Substitutions in a minibinder against a Pseudomonas DUF6650 family protein

The target is a DUF6650 family protein from Pseudomonas.

Target sequence: MSKITGISTTFFGISWQPSNTEAEVIIRLLMHLDSKRSLALNEQGDSCHGKPVRPEWLSMSVIQIRDQTVSSMQTMSLSRPAEEIMRAMVCACNNFLSWLESNEKDEDHFMQLNIWLRDMALCIYSLCRNVQLFPGNQLYRLLQRRLPDNVKLSDLEQFKL

Starting binder sequence: DDDDDDDDDDLEEQIKELKFAIGVTAILAEMLIEAIENGASEDEIETAEYYFLSALAYAIRKAKELAQ

A model of the two together, with the target as the first chain:
Amino acid sequence: MSKITGISTTFFGISWQPSNTEAEVIIRLLMHLDSKRSLALNEQGDSCHGKPVRPEWLSMSVIQIRDQTVSSMQTMSLSRPAEEIMRAMVCACNNFLSWLESNEKDEDHFMQLNIWLRDMALCIYSLCRNVQLFPGNQLYRLLQRRLPDNVKLSDLEQFKL
Amino acid sequence: DDDDDDDDDDLEEQIKELKFAIGVTAILAEMLIEAIENGASEDEIETAEYYFLSALAYAIRKAKELAQ
């Protein structure tokens, strides 16, 4: 699983304590991502209300997520763990976008969407854990639906209100 | 030998963790204030408030654990 995305699951067992400046960059990114409904799509690619989404809307949402992640990386010189996580997020976005541009077949589209969502969930989980933040509603749904079994979402519950 | 050193390291680490939790809370407080001052939507302010209150609650719990 992790080799398909280039993201190792041992990557998400690594802990570091961000500086306050780095934590702010990460938190601002997380709050932006919590607003992106494409991260809350179900396994059929429908919104949380069951309505299909337009492909153009999905592509624009993924572009916005990638561009915000790049912008976060350009704000400061990140620590190696933070940089690797954000680079993995950008890579996941670019792989999915490249796939969308090349193929519009439904069968492959669902597989690639689910790969993208799993990769984003892994990265977002690692960011949340290291800035000691319980995810908001949309990100929590992403993590609940997409994290592999060996990554314990319950580890974030200590940060819950 | 190791017992005394291990106890000091645990306390020092707990203090570092509390200081970080306070820092995160301060960041989220500033972001909530920014949202209010910039006239962000009700949903955006509610989201920022949730994040702030969660971080504050965690910092309070860590402070209480350290004081025991």
């Amino acid at each position: 699983m992790s080799k398909i995305t280039g993201i190792s699951t041992t990557f998400f067992g690594i802990s570091w304590q961000p500086s306050n400046t780095e934590a702010e960059v990460i938190i601002r990114l997380l709050m932006h991502l919590d607003s992106k409904r494409s991260l809350a799509l179900n396994e059929q690619g429908d919104s949380c209300h069951g309505k299909p989404v337009r492909p153009e809307w999905l592509s624009m949402s993924v572009i916005q997520i990638r561009d915000q992640t790049v912008s976060s990386m350009q704000t400061m010189s990140l620590s190696r763990p933070a940089e690797e996580i954000m680079r993995a997020m950008v890579c996941a976005c670019n792989n999915f976008l490249s796939w969308l541009e090349s193929n519009e077949k439904d069968e492959d589209h669902f597989m690639q969407l689910n790969i993208w969502l799993r990769d984003m969930a892994l990265c977002i989980y690692s960011l949340c854990r290291n800035v000691q933040l319980f995810p908001g509603n949309q990100l929590y749904r992403l993590l609940q639906r997409r994290l592999p079994d060996n990554v314990k979402l319950s580890d974030l519950e200590q940060f819950k209100l | 030998d190791d017992d005394d050193d291990d106890d000091d390291d645990d306390l020092e680490e707990q203090i570092k963790e509390l200081k970080f939790a306070i820092g995160v809370t301060a960041i989220l407080a500033e972001m909530l204030i920014e949202a209010i001052e910039n006239g962000a939507s009700e949903d955006e302010i509610e989201t920022a408030e949730y994040y702030f209150l969660s971080a504050l609650a965690y910092a309070i719990r860590k402070a209480k654990e350290l004081a025991q």

All structures and binding outcomes here are computational estimates, and none has been measured.

The starting design is the first baseline, and the first mutant carries L28Y, Y51M, Y58Q and R61F. Binder L28, on helix 1, touches target I27. On helix 2, Y51 lies against target M31, L133, P135 and G136 and hydrogen-bonds to D34 and the G136 backbone. Binder Y58 rests on target Q132, Q158 and F159, while R61 bonds to the target backbone at Q158 and K160. Predicted binding is greatly reduced. The mutant cannot be placed reliably on the target, so no single cause emerges, though methionine cannot reproduce the tyrosine's hydrogen bonds.

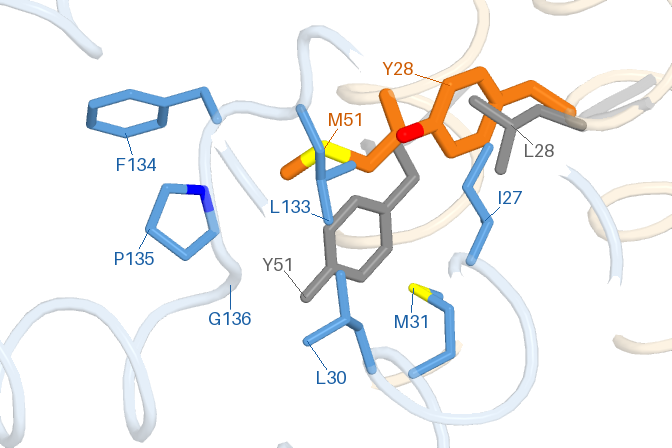
Binder Y51M and L28Y near target I27, M31 and L133 to G136, with old side chains gray, new ones orange and target residues blue. Dashes in these pictures mark polar contacts in a single prediction; a bond that most other predictions lack is treated as absent in the text.

The next mutant combines K16S, I27H, E34W and Y58F. On helix 1, K16 has a backbone hydrogen bond with target Q17, I27 sits against target A23, E24 and I27, and E34 forms a salt bridge with target R28. Binder Y58 covers target Q132, Q158 and F159. This mutant is predicted to bind far worse. No dependable bound structure results; a polar group in place of binder I27 and the loss of a charge pair may both contribute.

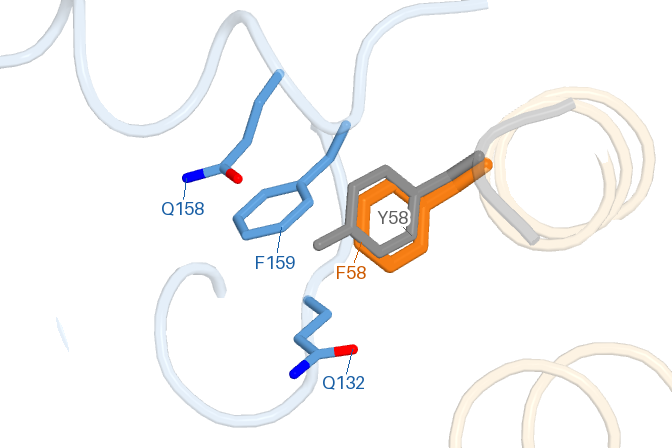
Binder Y58F beside target Q132, Q158 and F159.

S54N changes a helix 2 serine that touches target L161. The substitution is expected to enhance affinity. N54 lies against target K160 and hydrogen-bonds to the L161 backbone, suggesting that the longer amide reaches the target's C-terminal main chain where serine falls short. Elsewhere, binder L28, Y50 and Y51 gain packing with target L133, G136 and D34, respectively, while binder M31 and L53 lose target I27 and L161. S54N joins the baseline.

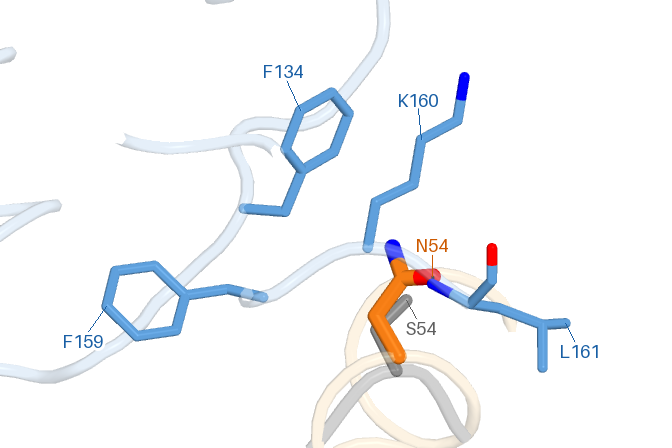
Binder S54N with target F134, F159, K160 and L161.

K16L, F20G, Y58E and R61A come together. Binder K16 touches target Q17, and F20, also on helix 1, spans target Q17, P18, A23, V131 and Q132. Binder Y58 and R61 hold target Q158 to K160, with Y58 also reaching Q132. Predicted binding falls sharply, and the binding mode is uncertain. Glycine removes a broad packing surface and tends to weaken helices, which may be part of the reason.

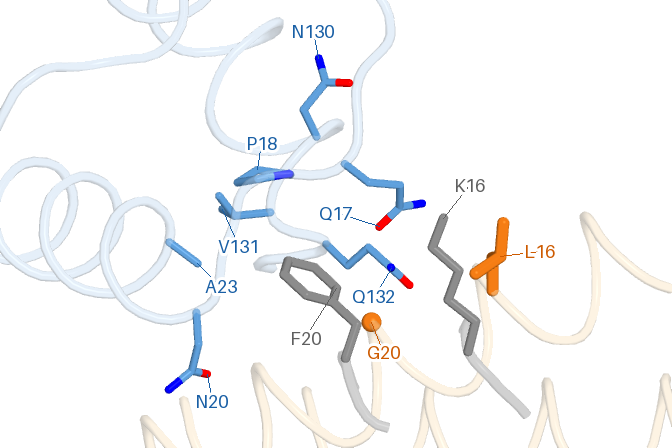
Binder F20G and K16L near target Q17, P18, V131 and Q132.

Another mutant carries F20M, E34H, N54D and R61K. In the baseline, F20 bridges the target's P18 and Q132 regions, E34 pairs with target R28, and N54 and R61 bond to the target's C-terminal backbone. The set is expected to reduce affinity greatly. M20 keeps target P18, V131 and Q132, but H34 has no stable partner and K61 only grazes target Q158. D54 retains the asparagine's contacts. The lost salt bridge or a new negative charge near the target's terminus could be responsible, but neither is tested alone.

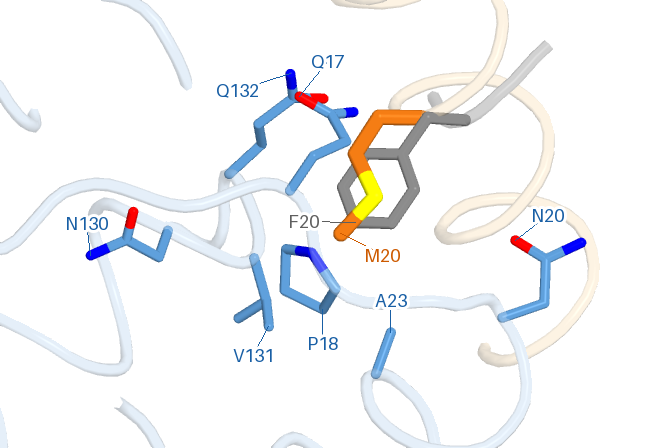
Binder F20M among target Q17, P18, A23, V131 and Q132.

V24I adds a carbon to a helix 1 side chain resting on target I27. Predicted binding is reduced. I24 also reaches target V131, but binder K16, F20 and I27 lose their respective contacts with target Q17, A23 and I27. The extra bulk probably nudges the helix out of a close fit.

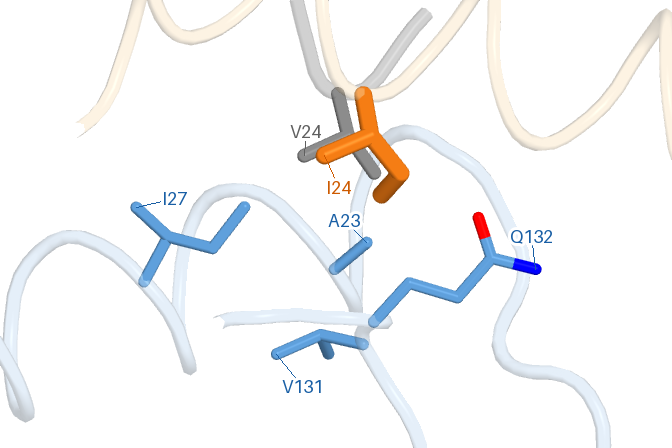
Binder V24I with target A23, I27, V131 and Q132.

A48L, Y51M, A57V and Y58I all lie on helix 2. Binder A48 brushes target M31, Y51 bonds to target D34 and G136, A57 meets target L161, and Y58 covers target Q132, Q158 and F159. The mutant is predicted to bind worse. L48 now presses on target M31 and V57 keeps L161. However, M51 retains only target M31 and L133, without hydrogen bonds, and I58 retains only F159. Losing the tyrosines plausibly outweighs the added hydrophobic contact.

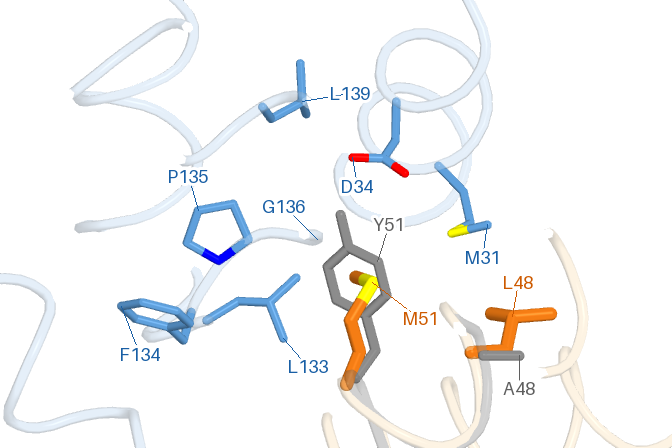
Binder Y51M and A48L near target M31, D34 and L133 to G136.

E17K reverses the charge of a helix 1 residue with no lasting target contact. Predicted binding is essentially unchanged, and the baseline stays. K17 just skims target Q132, probably too lightly for its charge to matter.

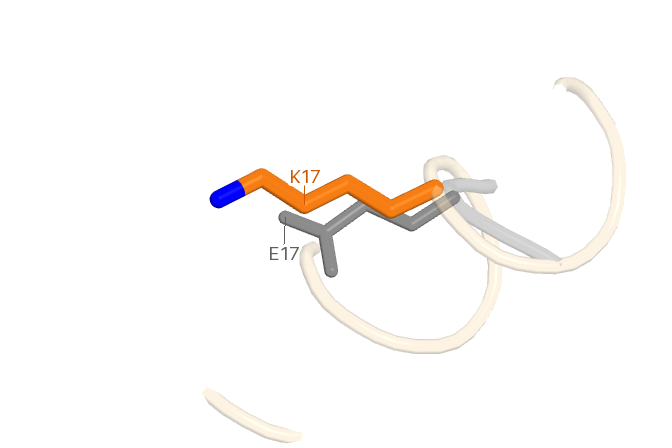
Binder E17K, with no target residue near enough to draw.

K16R, F20L, Y58L and R61F are made together. Binder K16 touches target Q17, F20 spans the target's P18 and Q132 regions, Y58 lies on target Q132, Q158 and F159, and R61 bonds to target Q158 and K160. These substitutions are expected to reduce affinity. R16 only brushes target Q17, L20 keeps P18 and Q132, L58 keeps F159, and F61 finds no steady partner. Binder E17 gains a backbone hydrogen bond with target Q132, which apparently does not offset the thinner packing.

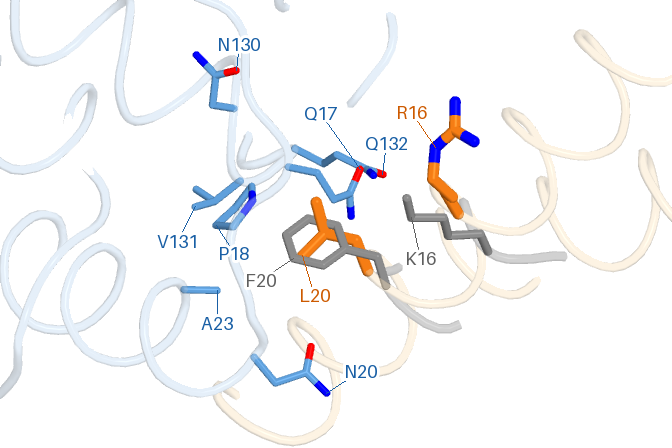
Binder F20L and K16R near target Q17, P18, V131 and Q132.

I27M replaces the helix 1 isoleucine lying on target A23, E24 and I27. The result is worse predicted binding. M27 touches target N20, A23 and E24 but leaves I27, and binder M31 shifts from target M31 toward E24 and I27. A compact, branched side chain seems to seat this helix better than a long, flexible one.

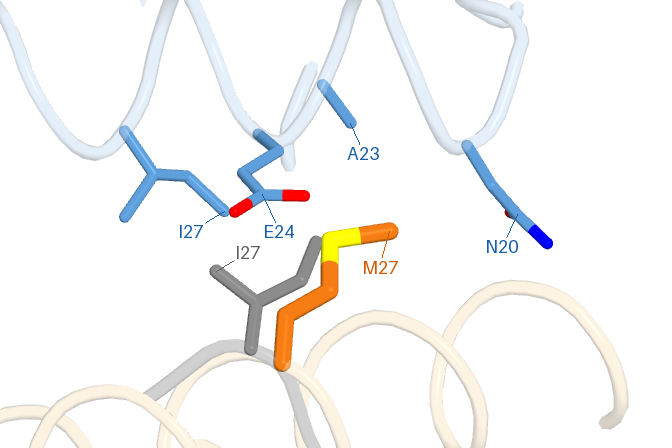
Binder I27M against target N20, A23, E24 and I27.

R61M replaces the helix 2 arginine that bonds to the target backbone at Q158 and K160. Predicted binding is about the same, and the baseline keeps R61. M61 makes no persistent target contact. The arginine's hydrogen bonds may add little because water competes for them, so their loss alone is unlikely to explain the earlier combined mutants.

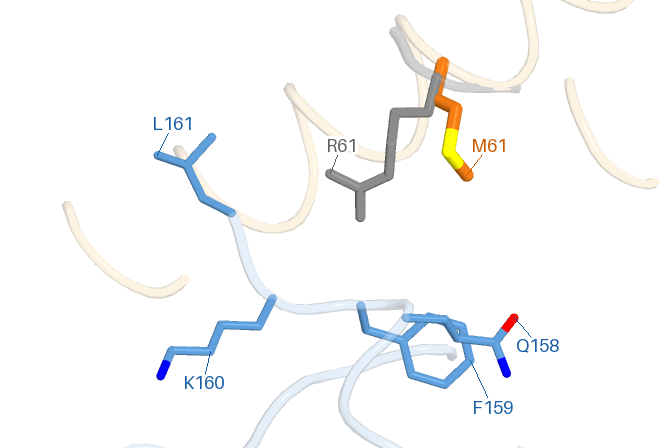
Binder R61M beside target Q158 to L161.

G23T adds a side chain where helix 1 passes lightly by target N20. Little change in affinity is expected, and the substitution is not kept. T23 does rest against N20, but this small contact with a polar residue appears to be worth little.

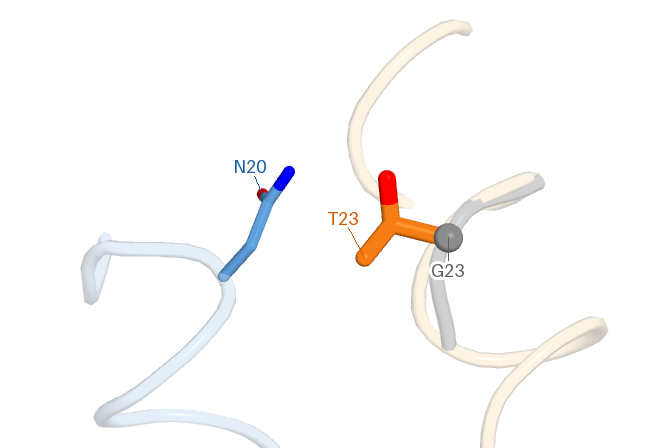
Binder G23T next to target N20.

A57I enlarges the helix 2 alanine that meets target L161. Predicted binding is reduced. I57 still touches L161, while binder R61 loses its bond to target Q158. Since R61M is tolerated, that loss is more likely a sign of crowding at the target's tail than the cause.

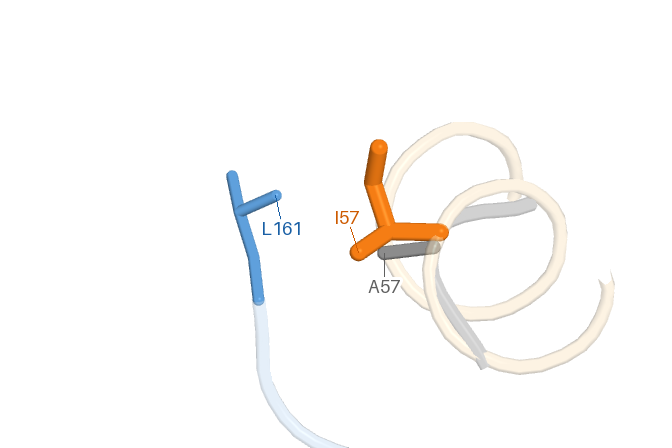
Binder A57I next to target L161.

The next mutant combines F20L with T47R, E49K and A57S on helix 2. Binder F20 touches target Q17, P18, A23, V131 and Q132, T47 grazes target D34, E49 has no regular partner, and A57 meets target L161. Predicted binding is improved. L20 keeps only P18 and Q132, but binder E17 and A21 gain backbone hydrogen bonds with target Q132. R47 lies against target D34, S57 keeps L161, and K49 makes no stable contact.

Arginine may suit the acidic D34, and leucine may let Q132 approach the helix. Yet F20L also appears in an earlier mutant predicted to bind worse, and no substitution here is isolated, so the credit belongs to the set. All four join S54N in the baseline.

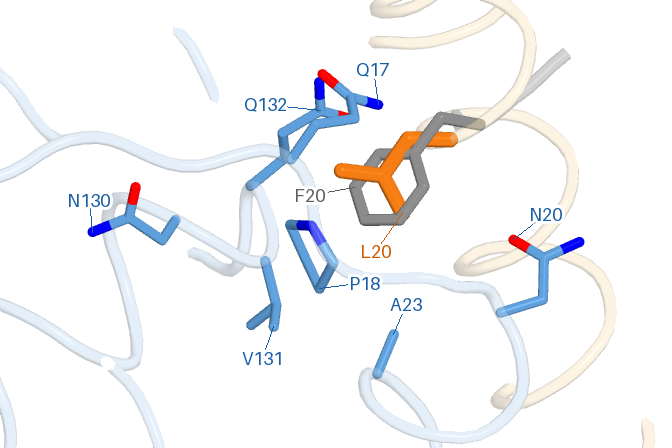
Binder F20L among target Q17, P18, A23, V131 and Q132.

E30K changes a helix 1 glutamate that sits near the likewise negative target E24. The mutant is predicted to bind about as well as the baseline and is not carried forward. K30 forms a salt bridge with E24 but also approaches target R28, so one repulsion may simply replace another.

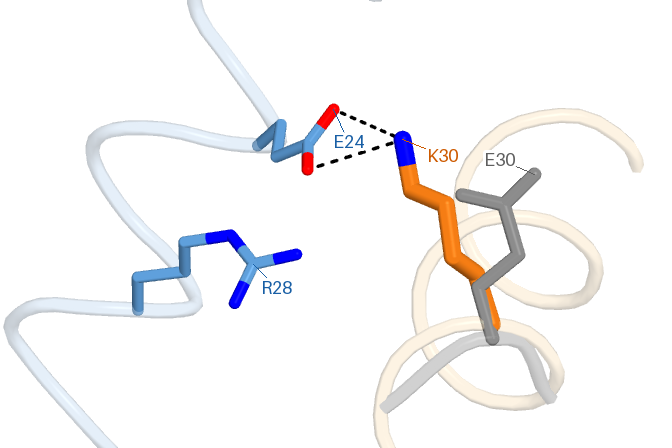
Binder E30K with target E24 and R28.

E17Q neutralizes a helix 1 residue that now has a backbone hydrogen bond with target Q132. Predicted binding holds about level, and the baseline stays. Q17 keeps the bond, consistent with a contact that depends on the main chain.

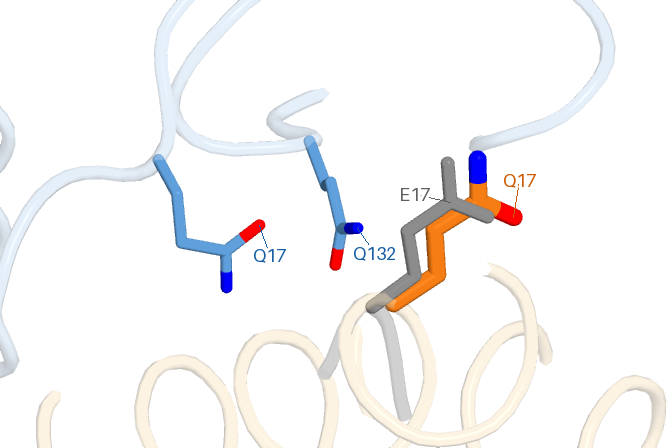
Binder E17Q near target Q17 and Q132.

E17K is tried on this baseline too, at the same backbone contact with target Q132. No appreciable change in affinity is expected, so E17 remains. The bond persists, and binder N54 picks up target F134. Negative, neutral and positive side chains seem to serve about equally at binder position 17.

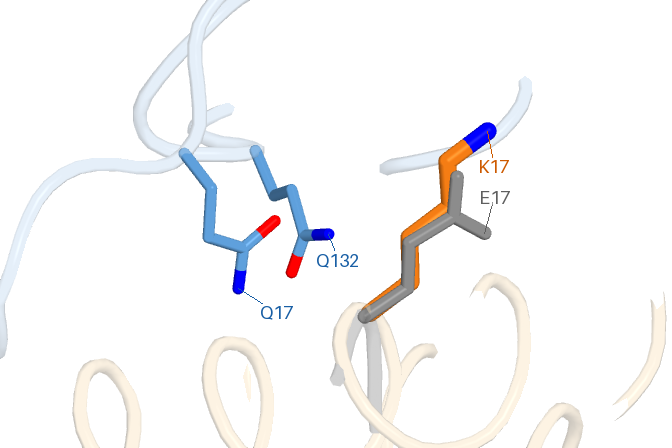
Binder E17K near target Q17 and Q132.

E13V replaces a helix 1 glutamate that only just reaches target Q17. Predicted binding is effectively unchanged, and the substitution is not kept. V13 has no consistent contact, suggesting that this position lies outside the working interface.

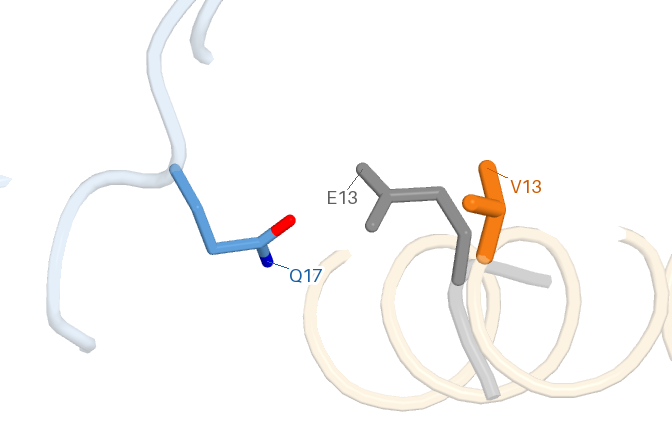
Binder E13V near target Q17.

The best design overall carries F20L, T47R, E49K, S54N and A57S. It is predicted to bind better than the starting design, and its interface is modelled with confidence.

Final binder sequence: DDDDDDDDDDLEEQIKELKLAIGVTAILAEMLIEAIENGASEDEIERAKYYFLNALSYAIRKAKELAQ

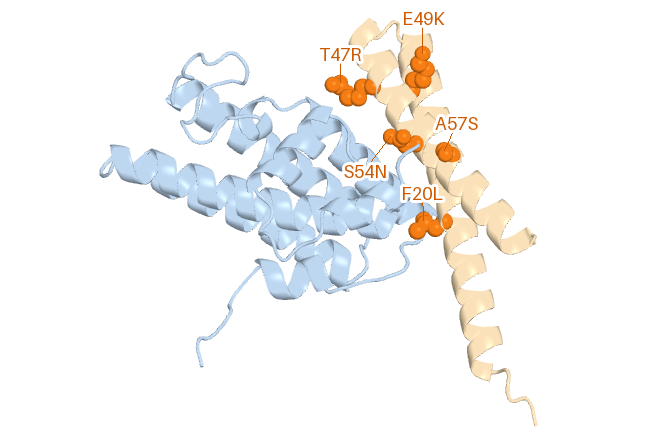
The whole final complex, with the target pale blue, the binder pale orange and the side chains that differ from the start as orange spheres.

The predictions favor a binder whose first helix lays closely fitted hydrophobic side chains along the target helix from A23 to M31. Binder V24, I27, L28 and M31 form that face, with valine preferred to isoleucine at 24 and isoleucine to methionine at 27. Binder E34 pairs with target R28. At the other end, L20 meets target P18 and Q132, flanked by backbone hydrogen bonds from binder positions 16, 17 and 21.

On helix 2, the favored design keeps Y51, which combines ring packing with hydrogen bonds to target D34 and G136, along with Y50 on target F134 and G136, and Y58 on target Q132, Q158 and F159. Asparagine at 54, bonding to the target L161 backbone, is the only substitution that improves predicted binding alone. Position 57 appears to need a small residue such as alanine or serine. Binder L20, R47, K49 and S57 are supported as a group.

The predictions argue against extra bulk at binder positions 24 and 57, and against replacing several established contacts at once. Every mutant that changes E34, Y51 or Y58 is predicted to bind worse, although always alongside other substitutions. Binder positions 13, 17, 23, 30 and 61 tolerate the single substitutions tried, with no predicted gain even where a new contact or salt bridge appears.